Q: The target is a YCII-related domain-containing protein from Bacillaceae, possibly a single domain of it: MNKFVVFLKGKRNGKLDSSLLARHIEHLRQLNRAGQMVIAGPLKNNEQAMIILNCNGIDEAIRLVEKDPFIKEKYYITYDINELIVANEENNWLMDNSQTKGNLVH

The starting antibody Fv, numbered sequentially along each chain, is: VH: EVQLVQSGAEVKKPGESLKISCKGSGYTDDDDDFGWVRQMPGKGLEWMGIIFADIDLIRYSPSFQGQVTISADKSISTAYLQWSSLKASDTAMYYCARKSGVGSAVSLDIWGQGTMVTVSS VL: DIQMTQSPSTLSASVGDRVTITCRASQSVNYNLAWYQQRPGKAPKLLIYKGLLLASGVPSRFSGSGSGTEFTLTISSLQPDDFATYYCQHFDSNDLIYTFGQGTKVEIK

Modelled complex:
Amino acid sequence: MNKFVVFLKGKRNGKLDSSLLARHIEHLRQLNRAGQMVIAGPLKNNEQAMIILNCNGIDEAIRLVEKDPFIKEKYYITYDINELIVANEENNWLMDNSQTKGNLVH
Amino acid sequence: EVQLVQSGAEVKKPGESLKISCKGSGYTDDDDDFGWVRQMPGKGLEWMGIIFADIDLIRYSPSFQGQVTISADKSISTAYLQWSSLKASDTAMYYCARKSGVGSAVSLDIWGQGTMVTVSS
Amino acid sequence: DIQMTQSPSTLSASVGDRVTITCRASQSVNYNLAWYQQRPGKAPKLLIYKGLLLASGVPSRFSGSGSGTEFTLTISSLQPDDFATYYCQHFDSNDLIYTFGQGTKVEIK
């Protein structure tokens, strides 16, 4: 299981009604019940939202986002997605990760 | 069935104005996003711009900014592409396109039949 | 702005061949990439969106793959109707603009 960071972008002001919100919440509930969502929420700028997905690959992650009512019904125009390389105590906060080493100066 | 029907072929002289249209019909939603694409004879596809008509938002390709005007009339589901002064280099096929129903704005699966514009002296 | 470069510009192939077309972006495009087919005298047709998802009604011999700066369209077994020009297209999610690659013409050998 890998982690994928999703940003919902291009909010269409005035296009959110209670029915659409309810369908989005049900989508999030289904993701949560399936263990496919780590965390989700709107950003404080009121222009974007963020979702971290937990699934087997980028193909599955994209298919999950494409089912989100906020995307299907164009409340957000589009989204960006990328795989998260998780940093934690077990991997020493990626100290020895190849990307980290490649980015170090000196 | 979702369709985009474009206005007919045009033969013009340099310096003349022109406004061509793209009418949508058969939508299963009320989203009226319209993109415009140019294809010069024997050449590839060039993105000109898009209008997100429901939120009155227009975005132009940098190459076409200030060269054309994109507009829409939501009441009749129609988008327009307009030149104030045509050049011979404007001779091309012009397509309108949009995404169907639902999904992201990254793809255009509904295309008009094209409007051939010929500009010659 | 992001430039999209396709390779090859032209290829010759026979019915039944496996065909691979590459699209390279000047910067990462975060799966905001689509593939189109244009047959002579016709409007373009969407094949693949989000770099990898098959559009409705498109045969399974078409597939998309790739990530970041390099994406590939594959036709597993070329059919007579597949002799056409293919375009990749990027969508810039920040500026809300589109960019097409220059096209790849697939010709009969």

A: All structures and outcomes here are computed, not measured by experiment.

Q: Is the variant with heavy-chain Asp33 to Gly, Asp54 to Ala and Ser104 to Gly worth pursuing for binding?

A: No, it is predicted to bind worse than the starting design, which remains the incumbent. Asp33 in CDR-H1 and Asp54 in CDR-H2 form salt bridges with Arg12, in a target loop, and their small, neutral replacements hold no steady contact. Position 104 in CDR-H3 only grazes the target either way. The lost charge pairing is the likeliest cost.

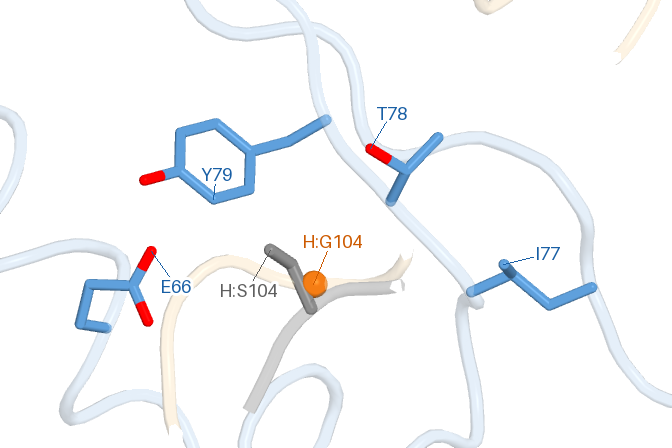
Heavy-chain Ser104 to Gly, with the old side chain gray, the new residue orange and target Glu66 and Thr78 among those in blue. The close-ups each come from a single predicted structure, whose polar contacts are dashed; a bond that most other predictions lack is treated as absent in the text.

Q: True or false: with heavy-chain Phe52 to Trp and Gly101 to Glu, the antibody no longer binds as well as the incumbent.

A: False; predicted binding is about the same, and the incumbent stays. Trp52 in CDR-H2 keeps the contact with target Ile77 and adds Lys74, while Glu101 in CDR-H3 finds no lasting partner. The pose shifts, breaking the salt bridges to target Arg12 and pairing heavy-chain Asp54 with Lys74 instead. The gains and losses may cancel.

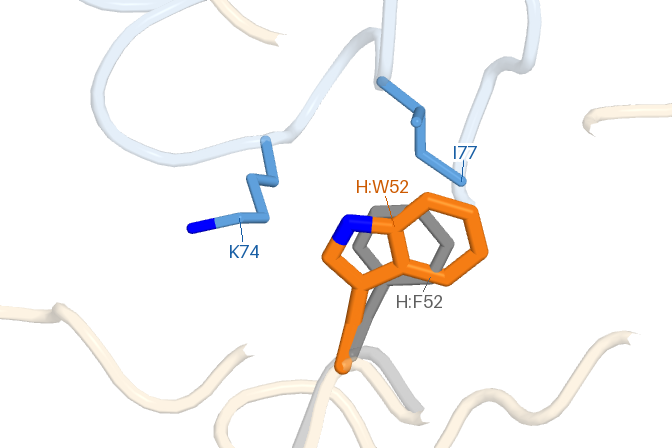
Heavy-chain Phe52 to Trp by target Lys74 and Ile77, with the old binder laid onto the new pose.

Q: Quick sanity check on heavy-chain Ser104 to Gly with light-chain Asn32 to Ser and Leu53 to Pro: gain, loss, or wash?

A: A large predicted loss. Asn32 in CDR-L1 hydrogen-bonds to Asp80 on a target strand, and Leu53 in CDR-L2 rests against Ile62 and Arg63 on a target helix. Serine and proline keep none of this, probably for lack of reach. Gly104 still only brushes target Glu66, and the pose shifts, losing the Arg12 salt bridges.

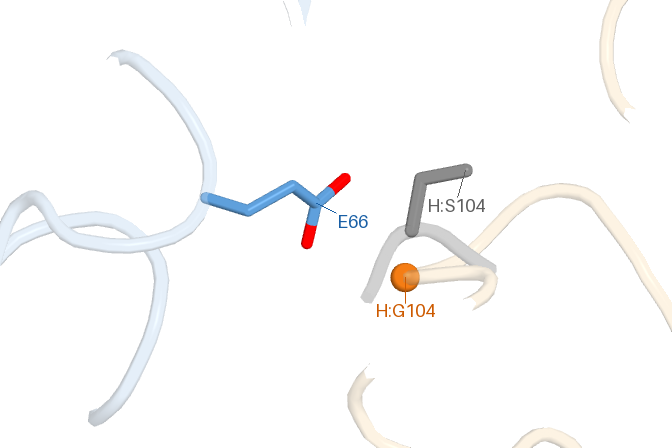
Heavy-chain Ser104 to Gly near target Glu66, with the old binder laid onto the new pose.

Q: Is heavy-chain Asp54 to Gln, Gly101 to Tyr and Val102 to Asp worth pursuing?

A: No, the prediction is weaker binding. Neutral Gln54 gives up the salt bridge to target Arg12 and the packing against Arg12 and Lys15, and merely skims Lys74. In CDR-H3, Tyr101 and Asp102 lose the faint contacts their predecessors make around target Lys72. Again, removing an acid from this basic patch is a plausible cause.

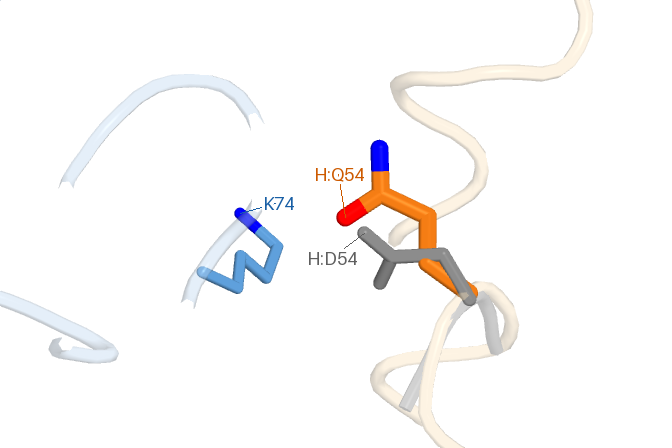
Heavy-chain Asp54 to Gln near target Lys74, with the old binder laid onto the new pose.

Q: True or false: light-chain Asn32 to Tyr with Ser93 to Gln falls short of the incumbent.

A: True, it is predicted to bind far less well. Tyr32 still hydrogen-bonds to target Asp80 and also leans on it. In CDR-L3, however, Ser93 links target Lys9 and Asp80 by hydrogen bonds, whereas Gln93 moves to Thr78 and the backbone of Tyr79. The pose shifts, which suggests that these longer side chains fit the strands poorly.

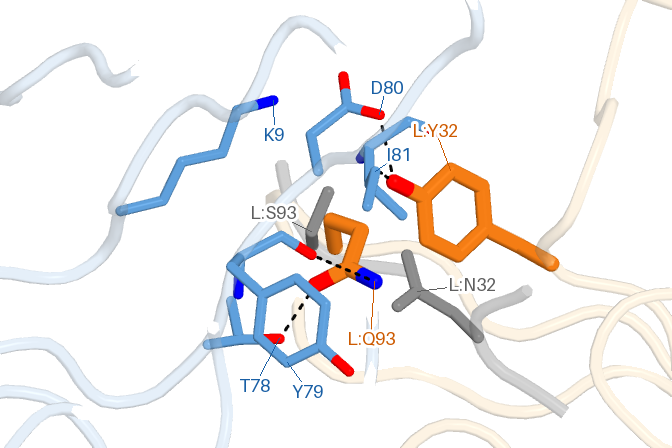
Light-chain Ser93 to Gln and Asn32 to Tyr by target Lys9, Thr78, Tyr79 and Asp80.

Q: Heavy-chain Phe52 to Tyr with light-chain Tyr31 to Trp and Leu53 to Glu: gain, loss, or wash?

A: A predicted loss, with a shifted pose. Tyr52 keeps target Ile77, while Trp31 in CDR-L1 keeps Ile58 but lets go of Ile62. Glu53 abandons leucine's packing on the helix and puts a negative charge beside target Asp59, where repulsion is likely.

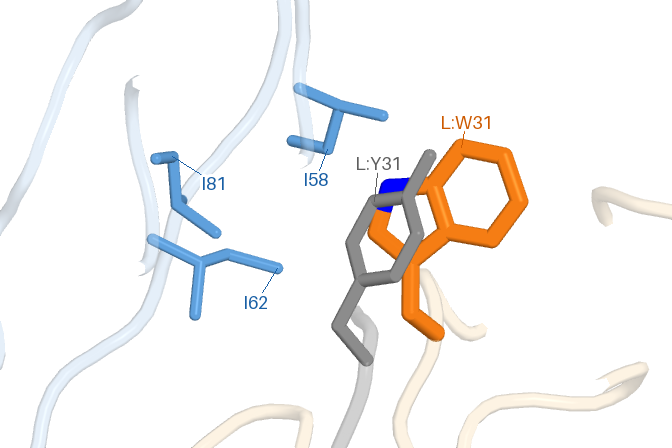
Light-chain Tyr31 to Trp by target Ile58, Ile62 and Ile81.

Q: Is heavy-chain Ile55 to Leu with light-chain Leu53 to Arg worth pursuing?

A: Yes, it is predicted to bind better and becomes the incumbent. Arg53 still lies against target Ile62 and Arg63, and adds salt bridges to Asp59 and Glu66, apparently outweighing the like charge of Arg63. Light-chain Tyr49 also gains a hydrogen bond to Glu66. Leu55 in CDR-H2 touches target Arg12 as isoleucine does, so the contacts point to Arg53, though neither mutation is tested alone.

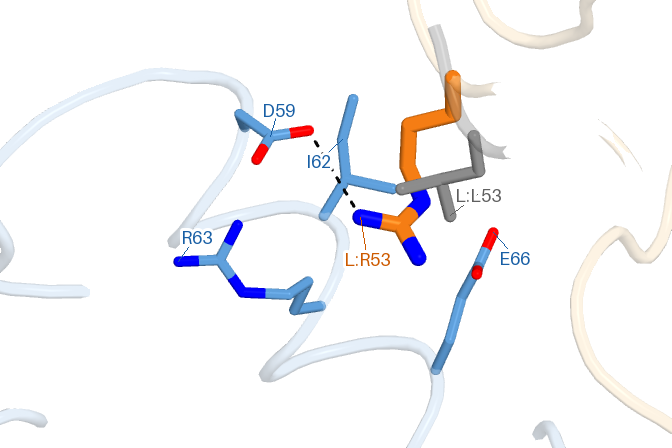
Light-chain Leu53 to Arg among target Asp59, Ile62, Arg63 and Glu66.

Q: True or false: heavy-chain Asp31 to Tyr with light-chain Leu52 to Phe binds less well than this incumbent.

A: True, according to the prediction. Tyr31 in CDR-H1 trades a salt bridge with target Lys74 for packing across Arg12, Lys15 and Lys74. Phe52 in CDR-L2 adds target Ile62 to leucine's contacts with Ile58 and Asp59, but neighboring Arg53 comes off target Arg63. Either the lost bridge or crowding at the helix could be responsible.

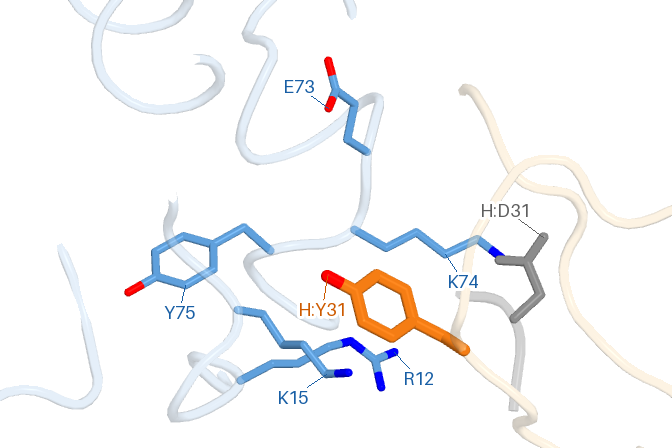
Heavy-chain Asp31 to Tyr by target Arg12, Lys15 and Lys74.

Q: Heavy-chain Gly101 to Trp with light-chain Asn94 to Tyr: gain, loss, or wash?

A: A predicted loss. For all its size, Trp101 only grazes target Lys72 and Lys74. Tyr94 in CDR-L3 forfeits asparagine's hydrogen bond to target Lys9, and light-chain Arg53 loses its bridge to Glu66. The rings seem to cost polar contacts without supplying useful packing.

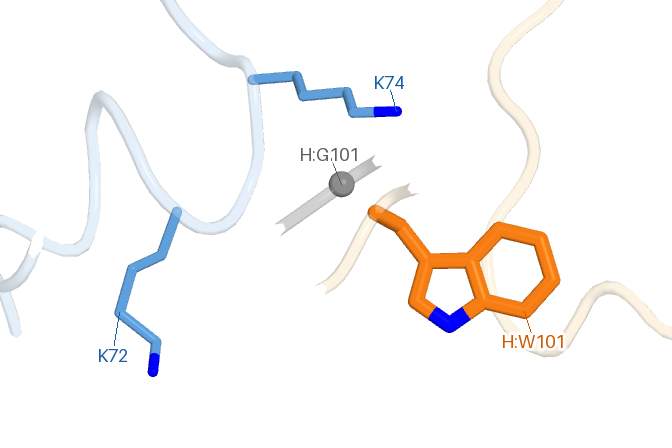
Heavy-chain Gly101 to Trp near target Lys72 and Lys74.

Q: Is heavy-chain Asp31 to Tyr and Ser100 to Gly, with light-chain Ser93 to Thr, worth pursuing?

A: Yes, predicted binding improves, and all three mutations join the incumbent. Tyr31 again swaps the salt bridge for packing along target Arg12, Lys15 and Lys74, whose long aliphatic stems can suit a ring. Thr93 preserves the hydrogen bonds to target Lys9 and Asp80 and, with its extra methyl, also meets Thr78. Gly100 in CDR-H3, like serine, hardly touches the target. Heavy-chain Ala105 and Val106 settle against target Lys72 and Tyr79, though light-chain Arg53 loses its Glu66 bridge. The credit can't be divided, but Tyr31 evidently can belong to a better predicted design.

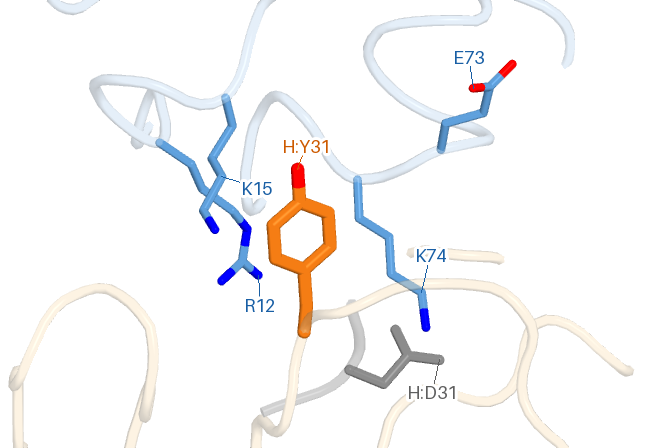
Heavy-chain Asp31 to Tyr alongside target Arg12, Lys15, Glu73 and Lys74.

Q: True or false: heavy-chain Asp54 to Ser with light-chain Leu52 to Phe falls short of the new incumbent.

A: True, predicted binding is weaker. Ser54 touches target Arg12 but cannot form aspartate's salt bridge. Phe52 again reaches target Ile62 while light-chain Arg53 loses Arg63, a repeat that suggests the ring disturbs its neighbor.

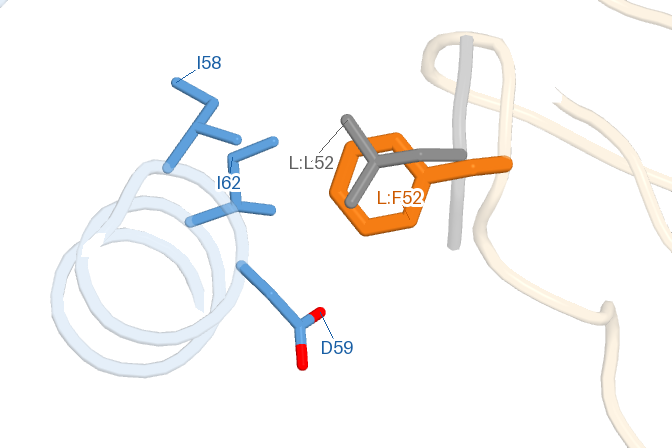
Light-chain Leu52 to Phe against target Ile58, Asp59 and Ile62.

Q: Heavy-chain Asp54 to Ser, Ser104 to Gly and Leu108 to Phe: gain, loss, or wash?

A: A predicted loss. Ser54 again gives up the bridge to target Arg12. In this incumbent Ser104 hydrogen-bonds to target Glu66, and glycine removes that bond. Position 108 in CDR-H3 has no steady contact with either side chain. Heavy-chain Asp29 also loses its bridge to target Lys74, so depleted polar contacts are a reasonable explanation.

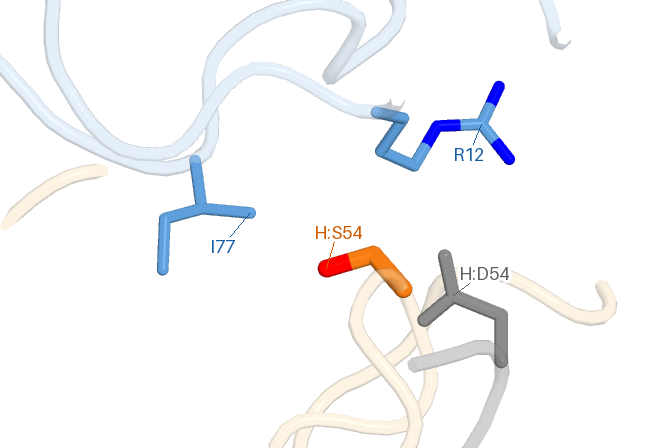
Heavy-chain Asp54 to Ser by target Arg12 and Ile77, with the old binder laid onto the new pose.

Q: Is heavy-chain Tyr31 to Gln with light-chain Leu52 to Tyr and Arg53 to Gln worth pursuing?

A: No, it is predicted to bind much worse. Gln31 only brushes target Lys74 where tyrosine covers the basic patch. Tyr52 scarcely reaches target Ile58, and Gln53 reduces the Asp59 salt bridge to a hydrogen bond while leaving Ile62 and Arg63. The grip appears to loosen at both the loops and the helix.

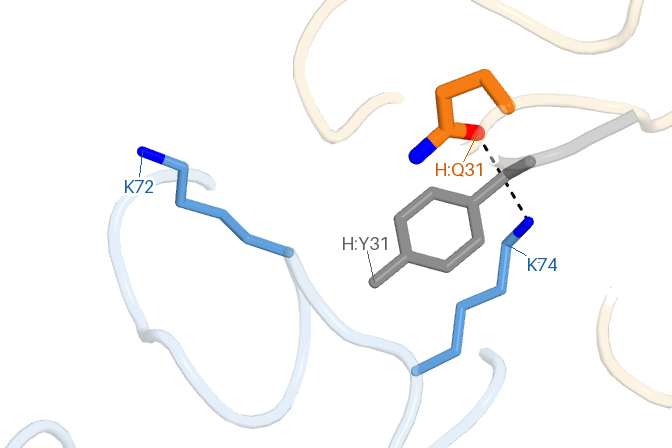
Heavy-chain Tyr31 to Gln near target Lys72 and Lys74, with the old binder laid onto the new pose.

Q: True or false: light-chain Leu52 to Tyr with Arg53 to Lys binds less well than the incumbent.

A: True, and the predicted drop is large. Tyr52 contacts target Ile58 and hydrogen-bonds to Asp59. Lys53 keeps the Asp59 salt bridge but not arginine's packing against Ile62 and Arg63. The pose shifts, and heavy-chain Asp29 and Tyr31 lose contacts with the target loops. Positive charge alone may not suffice at 53, although Tyr52 could equally be at fault.

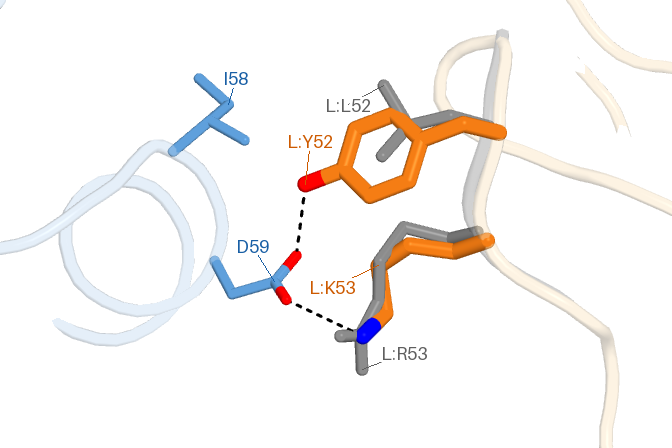
Light-chain Leu52 to Tyr and Arg53 to Lys by target Ile58 and Asp59, with the old binder laid onto the new pose.

Q: Heavy-chain Leu55 to Asn and Ala105 to Met: gain, loss, or wash?

A: A large predicted loss. Polar Asn55 drops leucine's contact with target Arg12. Met105 in CDR-H3 exchanges alanine's contact with target Lys72 for Ile71, Ile77 and Thr78, while heavy-chain Asp29 loses its bridge to Lys74. The bulkier residue may displace nearby loops, but the contacts don't fully explain so large a drop.

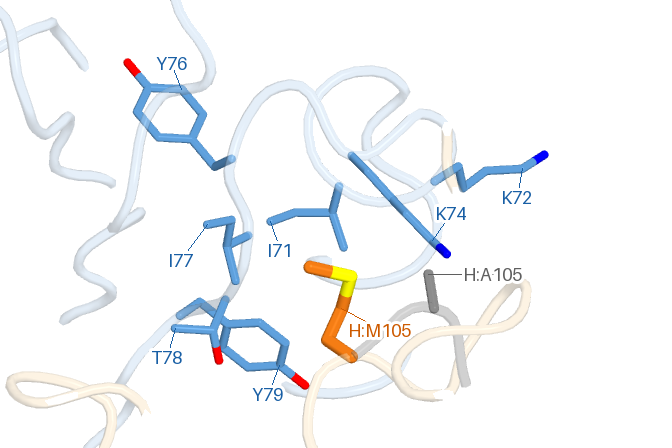
Heavy-chain Ala105 to Met among target Ile71, Lys72, Ile77 and Thr78.

Q: Which design is best overall?

A: The one carrying heavy-chain Asp31 to Tyr, Ile55 to Leu and Ser100 to Gly, with light-chain Leu53 to Arg and Ser93 to Thr. It is predicted to bind better than the start, and its interface is modelled with confidence.

Its sequence is: VH: EVQLVQSGAEVKKPGESLKISCKGSGYTDDYDDFGWVRQMPGKGLEWMGIIFADLDLIRYSPSFQGQVTISADKSISTAYLQWSSLKASDTAMYYCARKGGVGSAVSLDIWGQGTMVTVSS VL: DIQMTQSPSTLSASVGDRVTITCRASQSVNYNLAWYQQRPGKAPKLLIYKGLRLASGVPSRFSGSGSGTEFTLTISSLQPDDFATYYCQHFDTNDLIYTFGQGTKVEIK

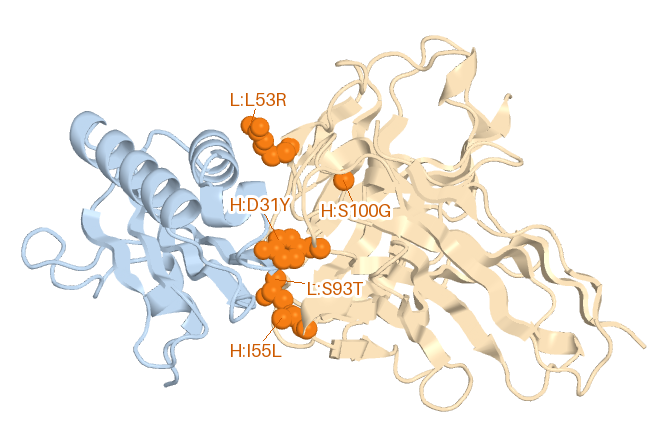
The whole final complex, with the target pale blue, the binder pale orange and the side chains that differ from the start as orange spheres.

Q: What does this target want from a binder?

A: At the target's basic loops, around Arg12, Lys15 and Lys74, the predictions favor acids at heavy-chain 29, 33 and 54, along with tyrosine at 31 and an aliphatic residue at 55 to lie along those long side chains.

At the target helix, from Ile58 to Glu66, they favor light-chain Arg53, which combines charge pairing with packing, supported by light-chain Tyr31, Lys50 and Leu52 and by heavy-chain Ser104.

Along the target strands, they favor compact hydrogen-bonding residues at light-chain 32, 93 and 94 for Lys9 and Asp80. Hydrophobic cover for Ile77 and Thr78 comes from heavy-chain Phe52 and light-chain Phe91 and Leu96.

They disfavor variants that neutralize heavy-chain Asp54, put an acid or proline at light-chain 53, place rings at light-chain 52 or 94, or enlarge heavy-chain Ala105. Every variant combines mutations, so these preferences for individual positions remain inferences.